# Mutating a nanobody against an Rrf2 family transcriptional regulator

The target is an Rrf2 family transcriptional regulator: MMKLSSTSDYGIRALVDLAQHDDGAPIPSAEIAERQGIPGSLAGQVLGRLRAAGFISSARGAQGGHQLALPPEDIRLDRVVEALEGPLTLADCLERGAQNGRASERCTGAAAQVRLWDDVRAAILTTLADRSIADLAAESALLGSPTGGRYQI

The starting nanobody, numbered sequentially rather than by an antibody scheme: QVQLVESGGGLVQAGDSLRLSCAASGRTSRTAIMAWFRQAPGKEREFVAAILWSSGRAYYADSVRGRFTISKDNAKNTVNLRMNSLKSEDTAIYYCAAAGLKGITRLDDPDNWQYWGQGTQVTVSS

Predicted structure:
């Protein structure tokens, strides 16, 4: 079963936090982790992966921390998920690297199922690409509101 | 400097429709999200609707959902509020507001909004 990993969940939370709290100065890891409920032991790993993927930049020192490296409206969720989870693959047979005989058997008779899973993968990525970090930041601010507002496309 | 100017207010009867427009001059990245608020006499300013400029995704207060539609026009740098099925309870001064994404934690909190228009009166007679 497909499941959003804790790394992806925390990575998205961190990016939204940066979008909402970016006052022009880098934000320390501890502040992001505290506000977003990210375990401190994981915060460094998550932020390091976001930096490696190019979504944030980091500065060292007493005034150091993290900032978004892109405008939040340019940080698409499909790209974030792929950077944190790797390429989305829903069927083992789609991963080429099989051995003799067993590779043929694993893929034989699964052509329709492979197409089905590829369609599901594409739908997931299309849904994610429809949203940016800017969208989540705005929606999160609305959902935290006492009026209980709802969004509409 | 960002300046917001509302127009389209007026006196209408219950059940009528009305369209408000907000012209935003001097728009920058600091107007990433725009909103309408309203203030009835003797009441606090309340959130009506917001739109994220980049995606066009809209957000509504429950009291207006299904009746009001917020939209944007990139060419004119305007944000519009089409108000259908108006009720006497919709009588208020309607304000256009704008903000960047930083510092915005509650859309319904007026303190989260950096720029405001002067307001346009909407009066719905029963």
């Amino acid at each position: 079963m497909m499941k959003l990993s804790s790394t992806s969940d925390y990575g998205i939370r961190a990016l939204v936090d940066l979008a909402q709290h970016d006052d022009g100065a880098p934000i320390p890891s501890a502040e992001i982790a505290e506000r977003q409920g990210i375990p401190g032991s994981l915060a460094g790993q998550v932020l390091g992966r976001l930096r490696a993927a190019g979504f944030i930049s980091s500065a060292r020192g007493a005034q150091g921390g993290h900032q978004l490296a892109l405008p939040p409206e340019d940080i698409r969720l499909d790209r974030v998920v792929e950077a944190l989870e790797g390429p989305l693959t829903l069927a083992d047979c789609l991963e080429r690297g099989a051995q003799n005989g067993r590779a043929s058997e694993r893929c034989t008779g699964a052509a329709a199922q492979v197409r089905l899973w590829d369609d599901v993968r594409a739908a997931i990525l299309t849904t994610l690409a429809d949203r940016s970090i800017a969208d989540l930041a705005a929606e999160s601010a609305l959902l935290g509101s006492p009026t209980g507002g709802r969004y509409q496309i | 400097q960002v300046q917001l100017v509302e127009s389209g207010g007026g006196l209408v009867q219950a059940g009528d429709s009305l369209r408000l427009s907000c012209a935003a001059s001097g728009r920058t990245s600091r107007t990433a999200i725009m909103a309408w608020f309203r203030q009835a006499p003797g009441k606090e300013r309340e959130f009506v609707a917001a739109i994220l400029w980049s995606s066009g995704r809209a957000y509504y207060a429950d009291s207006v959902r299904g009746r009001f539609t917020i939209s944007k026009d990139n060419a004119k740098n305007t944000v519009n509020l089409r108000m259908n099925s108006l009720k006497s309870e919709d009588t208020a001064i309607y304000y256009c507001a704008a903000a960047g994404l930083k510092g915005i934690t509650r859309l319904d909190d007026p303190d989260n909004w950096q720029y405001w228009g002067q307001g346009t009166q909407v009066t719905v007679s029963s």

All structures and outcomes here are computed rather than measured, with each mutation judged by comparing predicted interfaces.

## R57F

The first parent is the starting nanobody, which has no reliable placement on the target, so its CDR2 residue R57 has no assignable contacts. With phenylalanine there, the design is expected to be a weaker binder. Its placement is also uncertain, leaving no structural explanation for the cost of trading a charge for an aromatic ring.

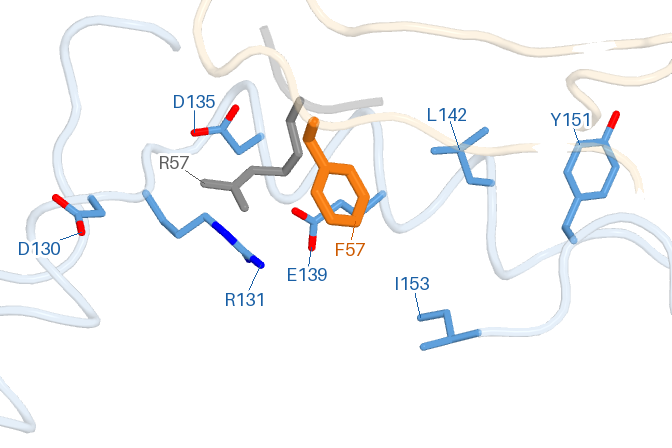
R57F, with the old side chain in gray, the new one in orange and target residues, including D130, R131 and D135, in blue. Here and below, any dashes link polar atoms that lie close in one sampled model; the description keeps to bonds found in a majority of the models.

## T105R

In CDR3, the small polar T105, whose partners are undefined, becomes a long, positively charged arginine. Predicted binding is about the same, and the parent stays. R105 does hydrogen bond to the target's H21, but that apparently brings no net benefit.

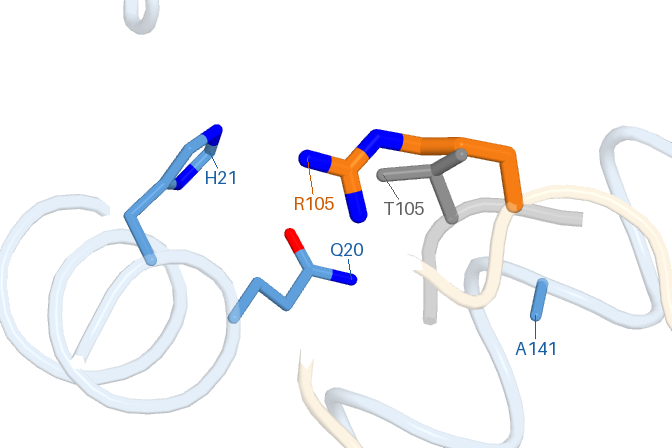
T105R beside target residues Q20, H21 and A141.

## A58L

Leucine adds hydrophobic bulk at A58, a CDR2 position with no dependable contacts in the parent. A weaker binder is expected, so the mutation is dropped. The nanobody still has no settled position, and the cause cannot be read from contacts.

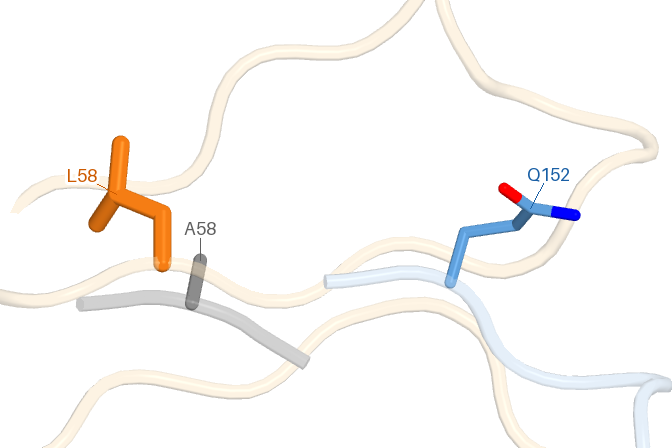
A58L and the target's Q152.

## R57L

Back at the nanobody's R57, with its partners unresolved, this design tries a branched aliphatic side chain. It is expected to bind more weakly than the parent. No trustworthy complex emerges, though leucine shares with phenylalanine the loss of arginine's charge and side-chain hydrogen bond donors.

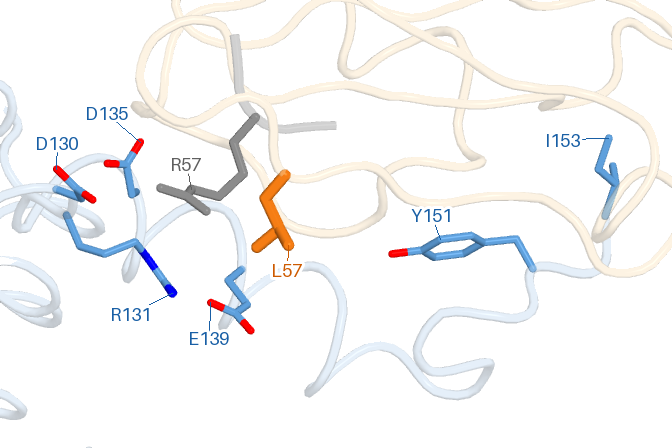
R57L near target residues D130, R131, D135 and E139.

## R57M

Methionine replaces the same unplaced arginine, keeping much of its length and flexibility. The prediction is again a weaker binder, with the docking unresolved. Since aromatic, branched and flexible hydrophobes all lose ground, the likely inference is that position 57 needs arginine's charged, polar tip.

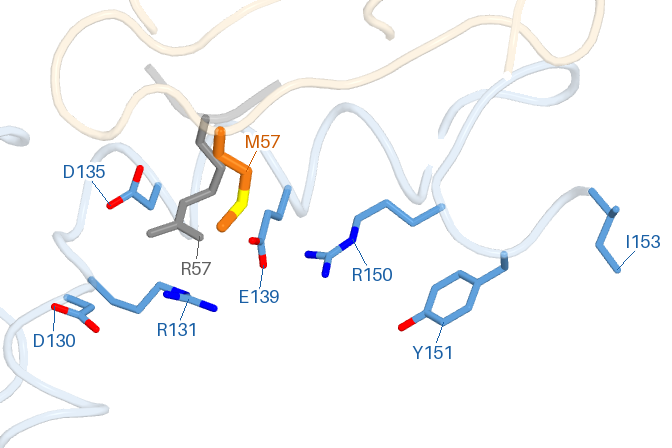
R57M with target residues including D130, R131, D135 and Y151.

## S55R

This mutation puts arginine in place of CDR2's S55, for which the parent offers no reliable contacts. The design is expected to be a weaker binder and is set aside. Arginine may be too large for the site, but without a credible binding geometry that remains a guess.

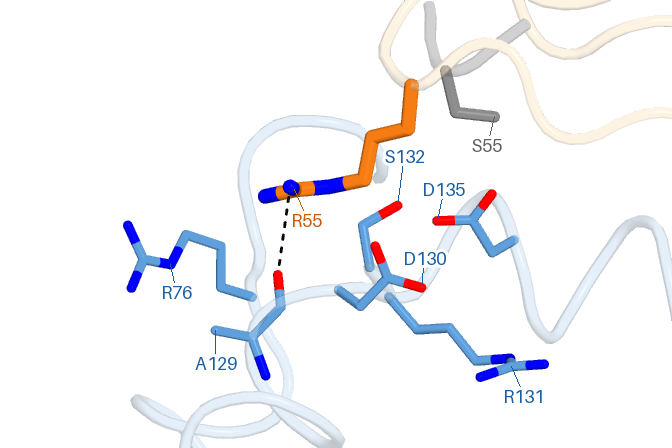
S55R among target residues including R76, D130, S132 and D135.

## A58K

The nanobody's A58, still without known partners, now becomes lysine. This design should bind about as well as the parent, according to the prediction, and alanine is retained. Its position on the target remains uncertain. Because lysine is tolerated where leucine is not, size alone probably does not explain the leucine result; branching or hydrophobicity may matter.

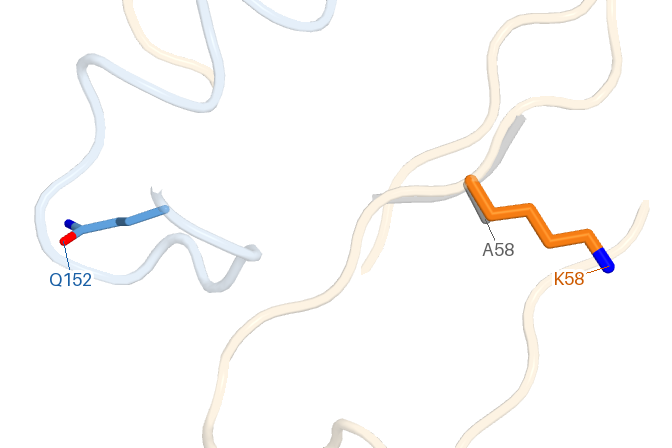
A58K and the target's Q152.

## D108N

Asparagine removes the negative charge of D108 in CDR3 while keeping its shape; what the aspartate touches in the parent is unclear. Expected binding is essentially unchanged, and the mutation is not taken forward. N108 only grazes the target's S145 and P146, and the charge seems to matter little in this background.

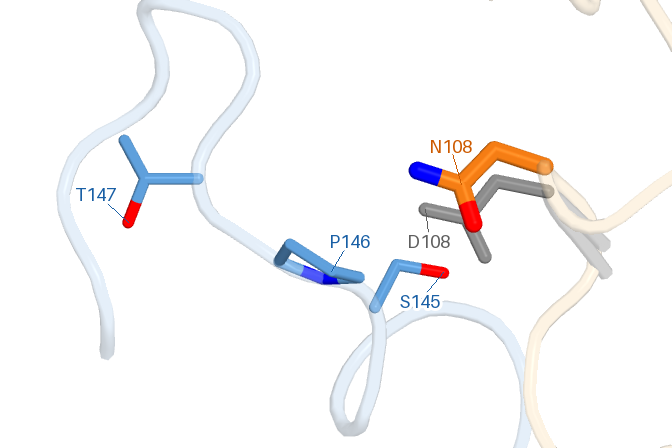
D108N next to target residues S145, P146 and T147.

## A32S

In CDR1, serine adds a hydroxyl to A32, another residue with no assignable contacts. The result is expected to be a stronger binder and becomes the parent. The nanobody now has a placement defined enough to read contacts from, yet S32 makes no consistent contact with the target. The hydroxyl might help organize the neighboring loops, but the contacts do not explain the gain.

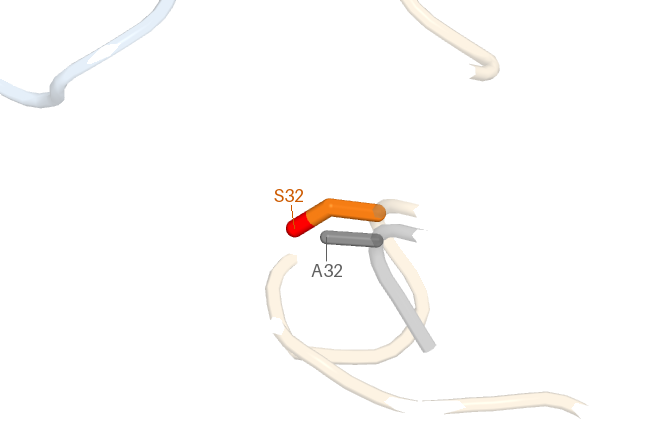
A32S, with no target residue near enough to show.

## L101F

In the A32S parent, L101 of CDR3 rests against the target's helical residues P72 and A134. Changing it to phenylalanine gives a design expected to be a weaker binder, so leucine stays. F101 keeps both contacts and also reaches the target's A137. Touching more residues need not mean fitting better, and the rigid ring may suit this surface less well than leucine does.

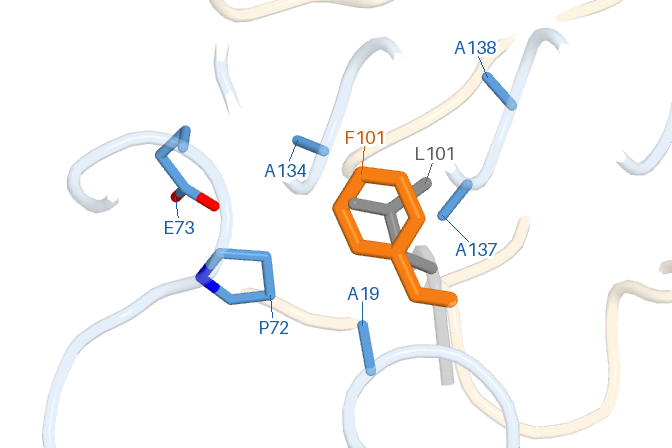
L101F with target residues including P72, A134 and A137.

## G103A

Alanine adds a methyl group to G103, a CDR3 residue whose backbone hydrogen bonds to the backbone of the target's Q20. This design is expected to be a far weaker binder, and it is discarded. The defined docking disappears. Glycine probably permits a backbone conformation or a close approach that even a methyl group obstructs.

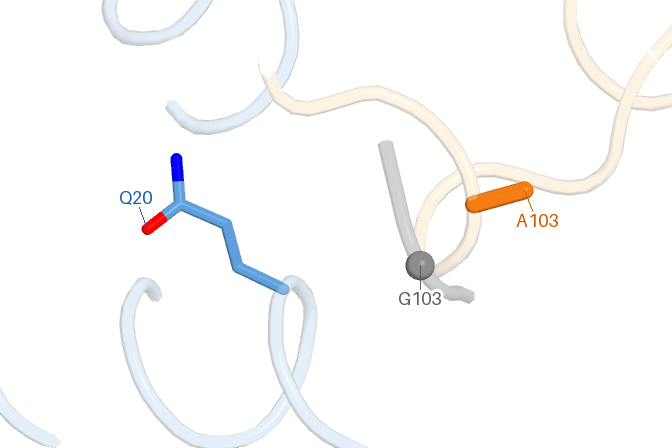
G103A beside the target's Q20.

## R106Y

R106 in CDR3 lies against P146 in a target loop, and here it becomes tyrosine. Predicted binding falls sharply, leaving the parent in place. The nanobody can no longer be positioned reliably. Aromatic rings often stack well on proline, so the loss suggests that arginine's flexibility or charge matters beyond this one contact.

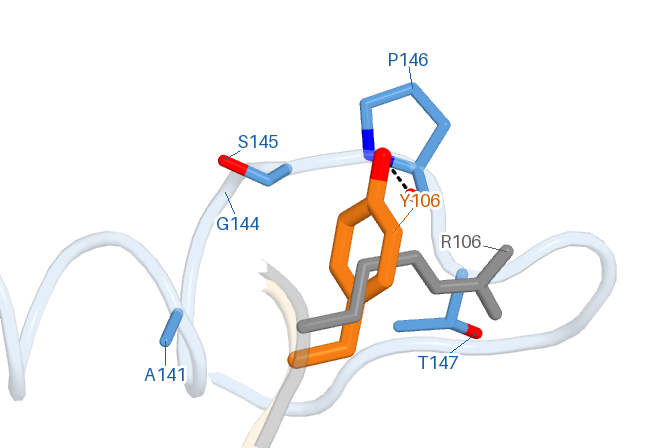
R106Y near target residues A141, S145, P146 and T147.

## S55T

In the current parent, the nanobody's S55 hydrogen bonds to the target's D135. Threonine keeps the hydroxyl and adds a methyl branch. A much weaker binder is expected, and serine is kept. The complex loses its defined arrangement. Together with S55R in the earlier background, this suggests that the site has little room for anything larger than serine.

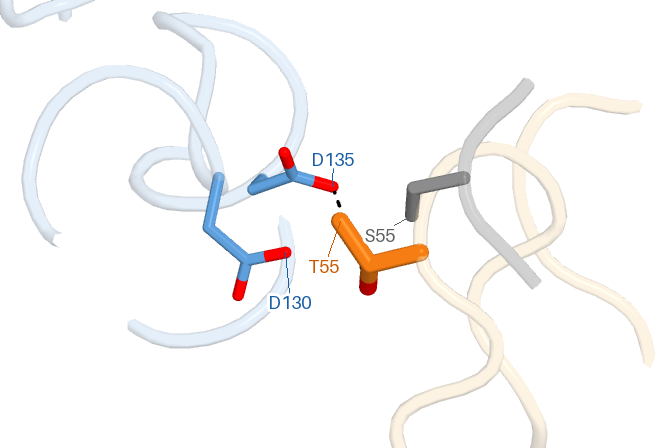
S55T with target residues D130 and D135.

## N112Q

N112 in CDR3 has no persistent contact with the target, and glutamine lengthens it by one methylene. The design is expected to be a stronger binder, making A32S+N112Q the parent.

Q112 has no lasting target contact either, but the interface shifts elsewhere. The nanobody's L101 leaves the target's P72 for A137 and A138, its K102 gains a salt bridge to the target's D22, and its framework residue F47 loses contact with the target's L142. The benefit is plausibly indirect, through a change in how CDR3 sits.

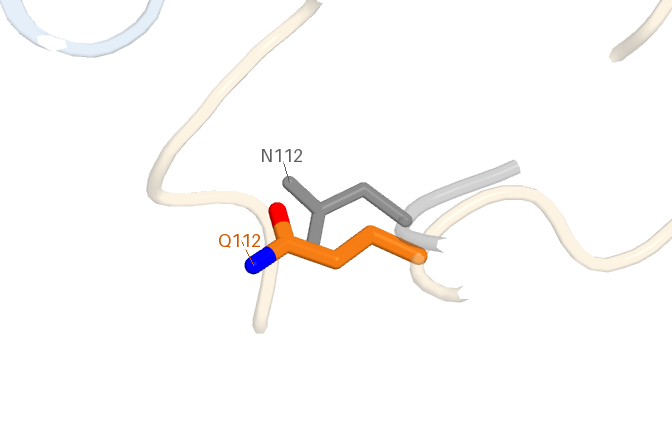
N112Q, with no target residue close enough to draw.

## K102G

Glycine removes the side chain of CDR3's K102, which leans on the target's D22 and forms that salt bridge. This design is expected to bind more strongly than its parent, and the mutation is kept. G102 makes a main-chain hydrogen bond to the backbone of the target's A19, while the nanobody's L101 gives up its contact with A137. Glycine's conformational freedom probably lets the loop fit against the target's backbone, which may be worth more than an ion pair that must compete with water.

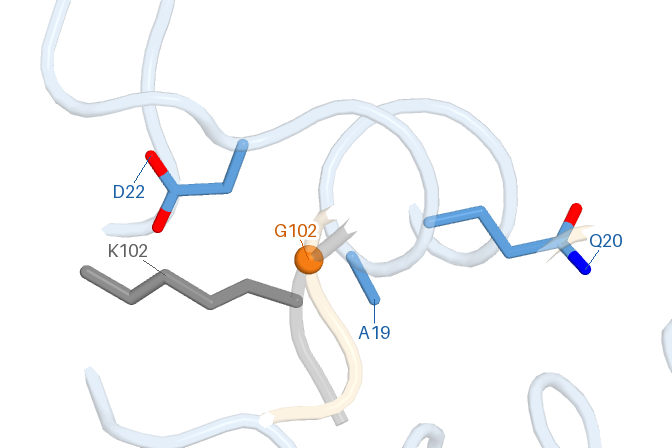
K102G with target residues A19, Q20 and D22.

## A32S+K102G+N112Q

The best design overall carries these three mutations: QVQLVESGGGLVQAGDSLRLSCAASGRTSRTSIMAWFRQAPGKEREFVAAILWSSGRAYYADSVRGRFTISKDNAKNTVNLRMNSLKSEDTAIYYCAAAGLGGITRLDDPDQWQYWGQGTQVTVSS

It is expected to be a far stronger binder than the starting nanobody, although its interface is predicted with only moderate confidence.

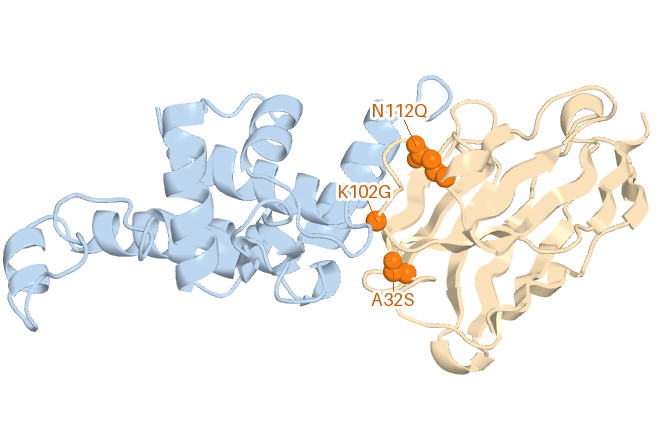
The whole final complex, with the target in pale blue, the nanobody in pale orange and the side chains that differ from the start as orange spheres.

## What this target wants from a binder

The predictions favor a CDR3 that binds largely through its backbone. The nanobody's G102 and G103 pair with the main chain of the target's A19 and Q20, the backbone of I104 also bonds to Q20, and T105 rests on Q20 and H21. Glycine is preferred over lysine at 102 and strongly over alanine at 103. Just before them, leucine is favored over phenylalanine at 101, where it covers the target's A134 and A138.

Further along CDR3, R106 lies against the target's P146. L107 packs against the target's A141 and L142 and makes backbone hydrogen bonds to A141 and S145. D108 hydrogen bonds to the target's S145 and T147, which suits a small polar side chain, though its charge appears dispensable in the starting background.

In CDR2, the predictions favor a small serine at 55, bonded to the target's D135, and arginine at 57. In the final complex R57 forms a salt bridge with the target's D130 despite the nearby positive charge of R131, which may explain why hydrophobic replacements fare poorly. Packing also comes from untested nanobody positions: L52 on the target's A134 and D135, S54 on E73, and Y59 on A138, E139 and L142.

Away from direct contact, serine at 32 and glutamine at 112 are favored, presumably for their effect on loop shape. The changes to avoid in the nanobody, on these predictions, are added bulk at 55 or 103, aromatic rings at 101 or 106, hydrophobes at 57 and leucine at 58.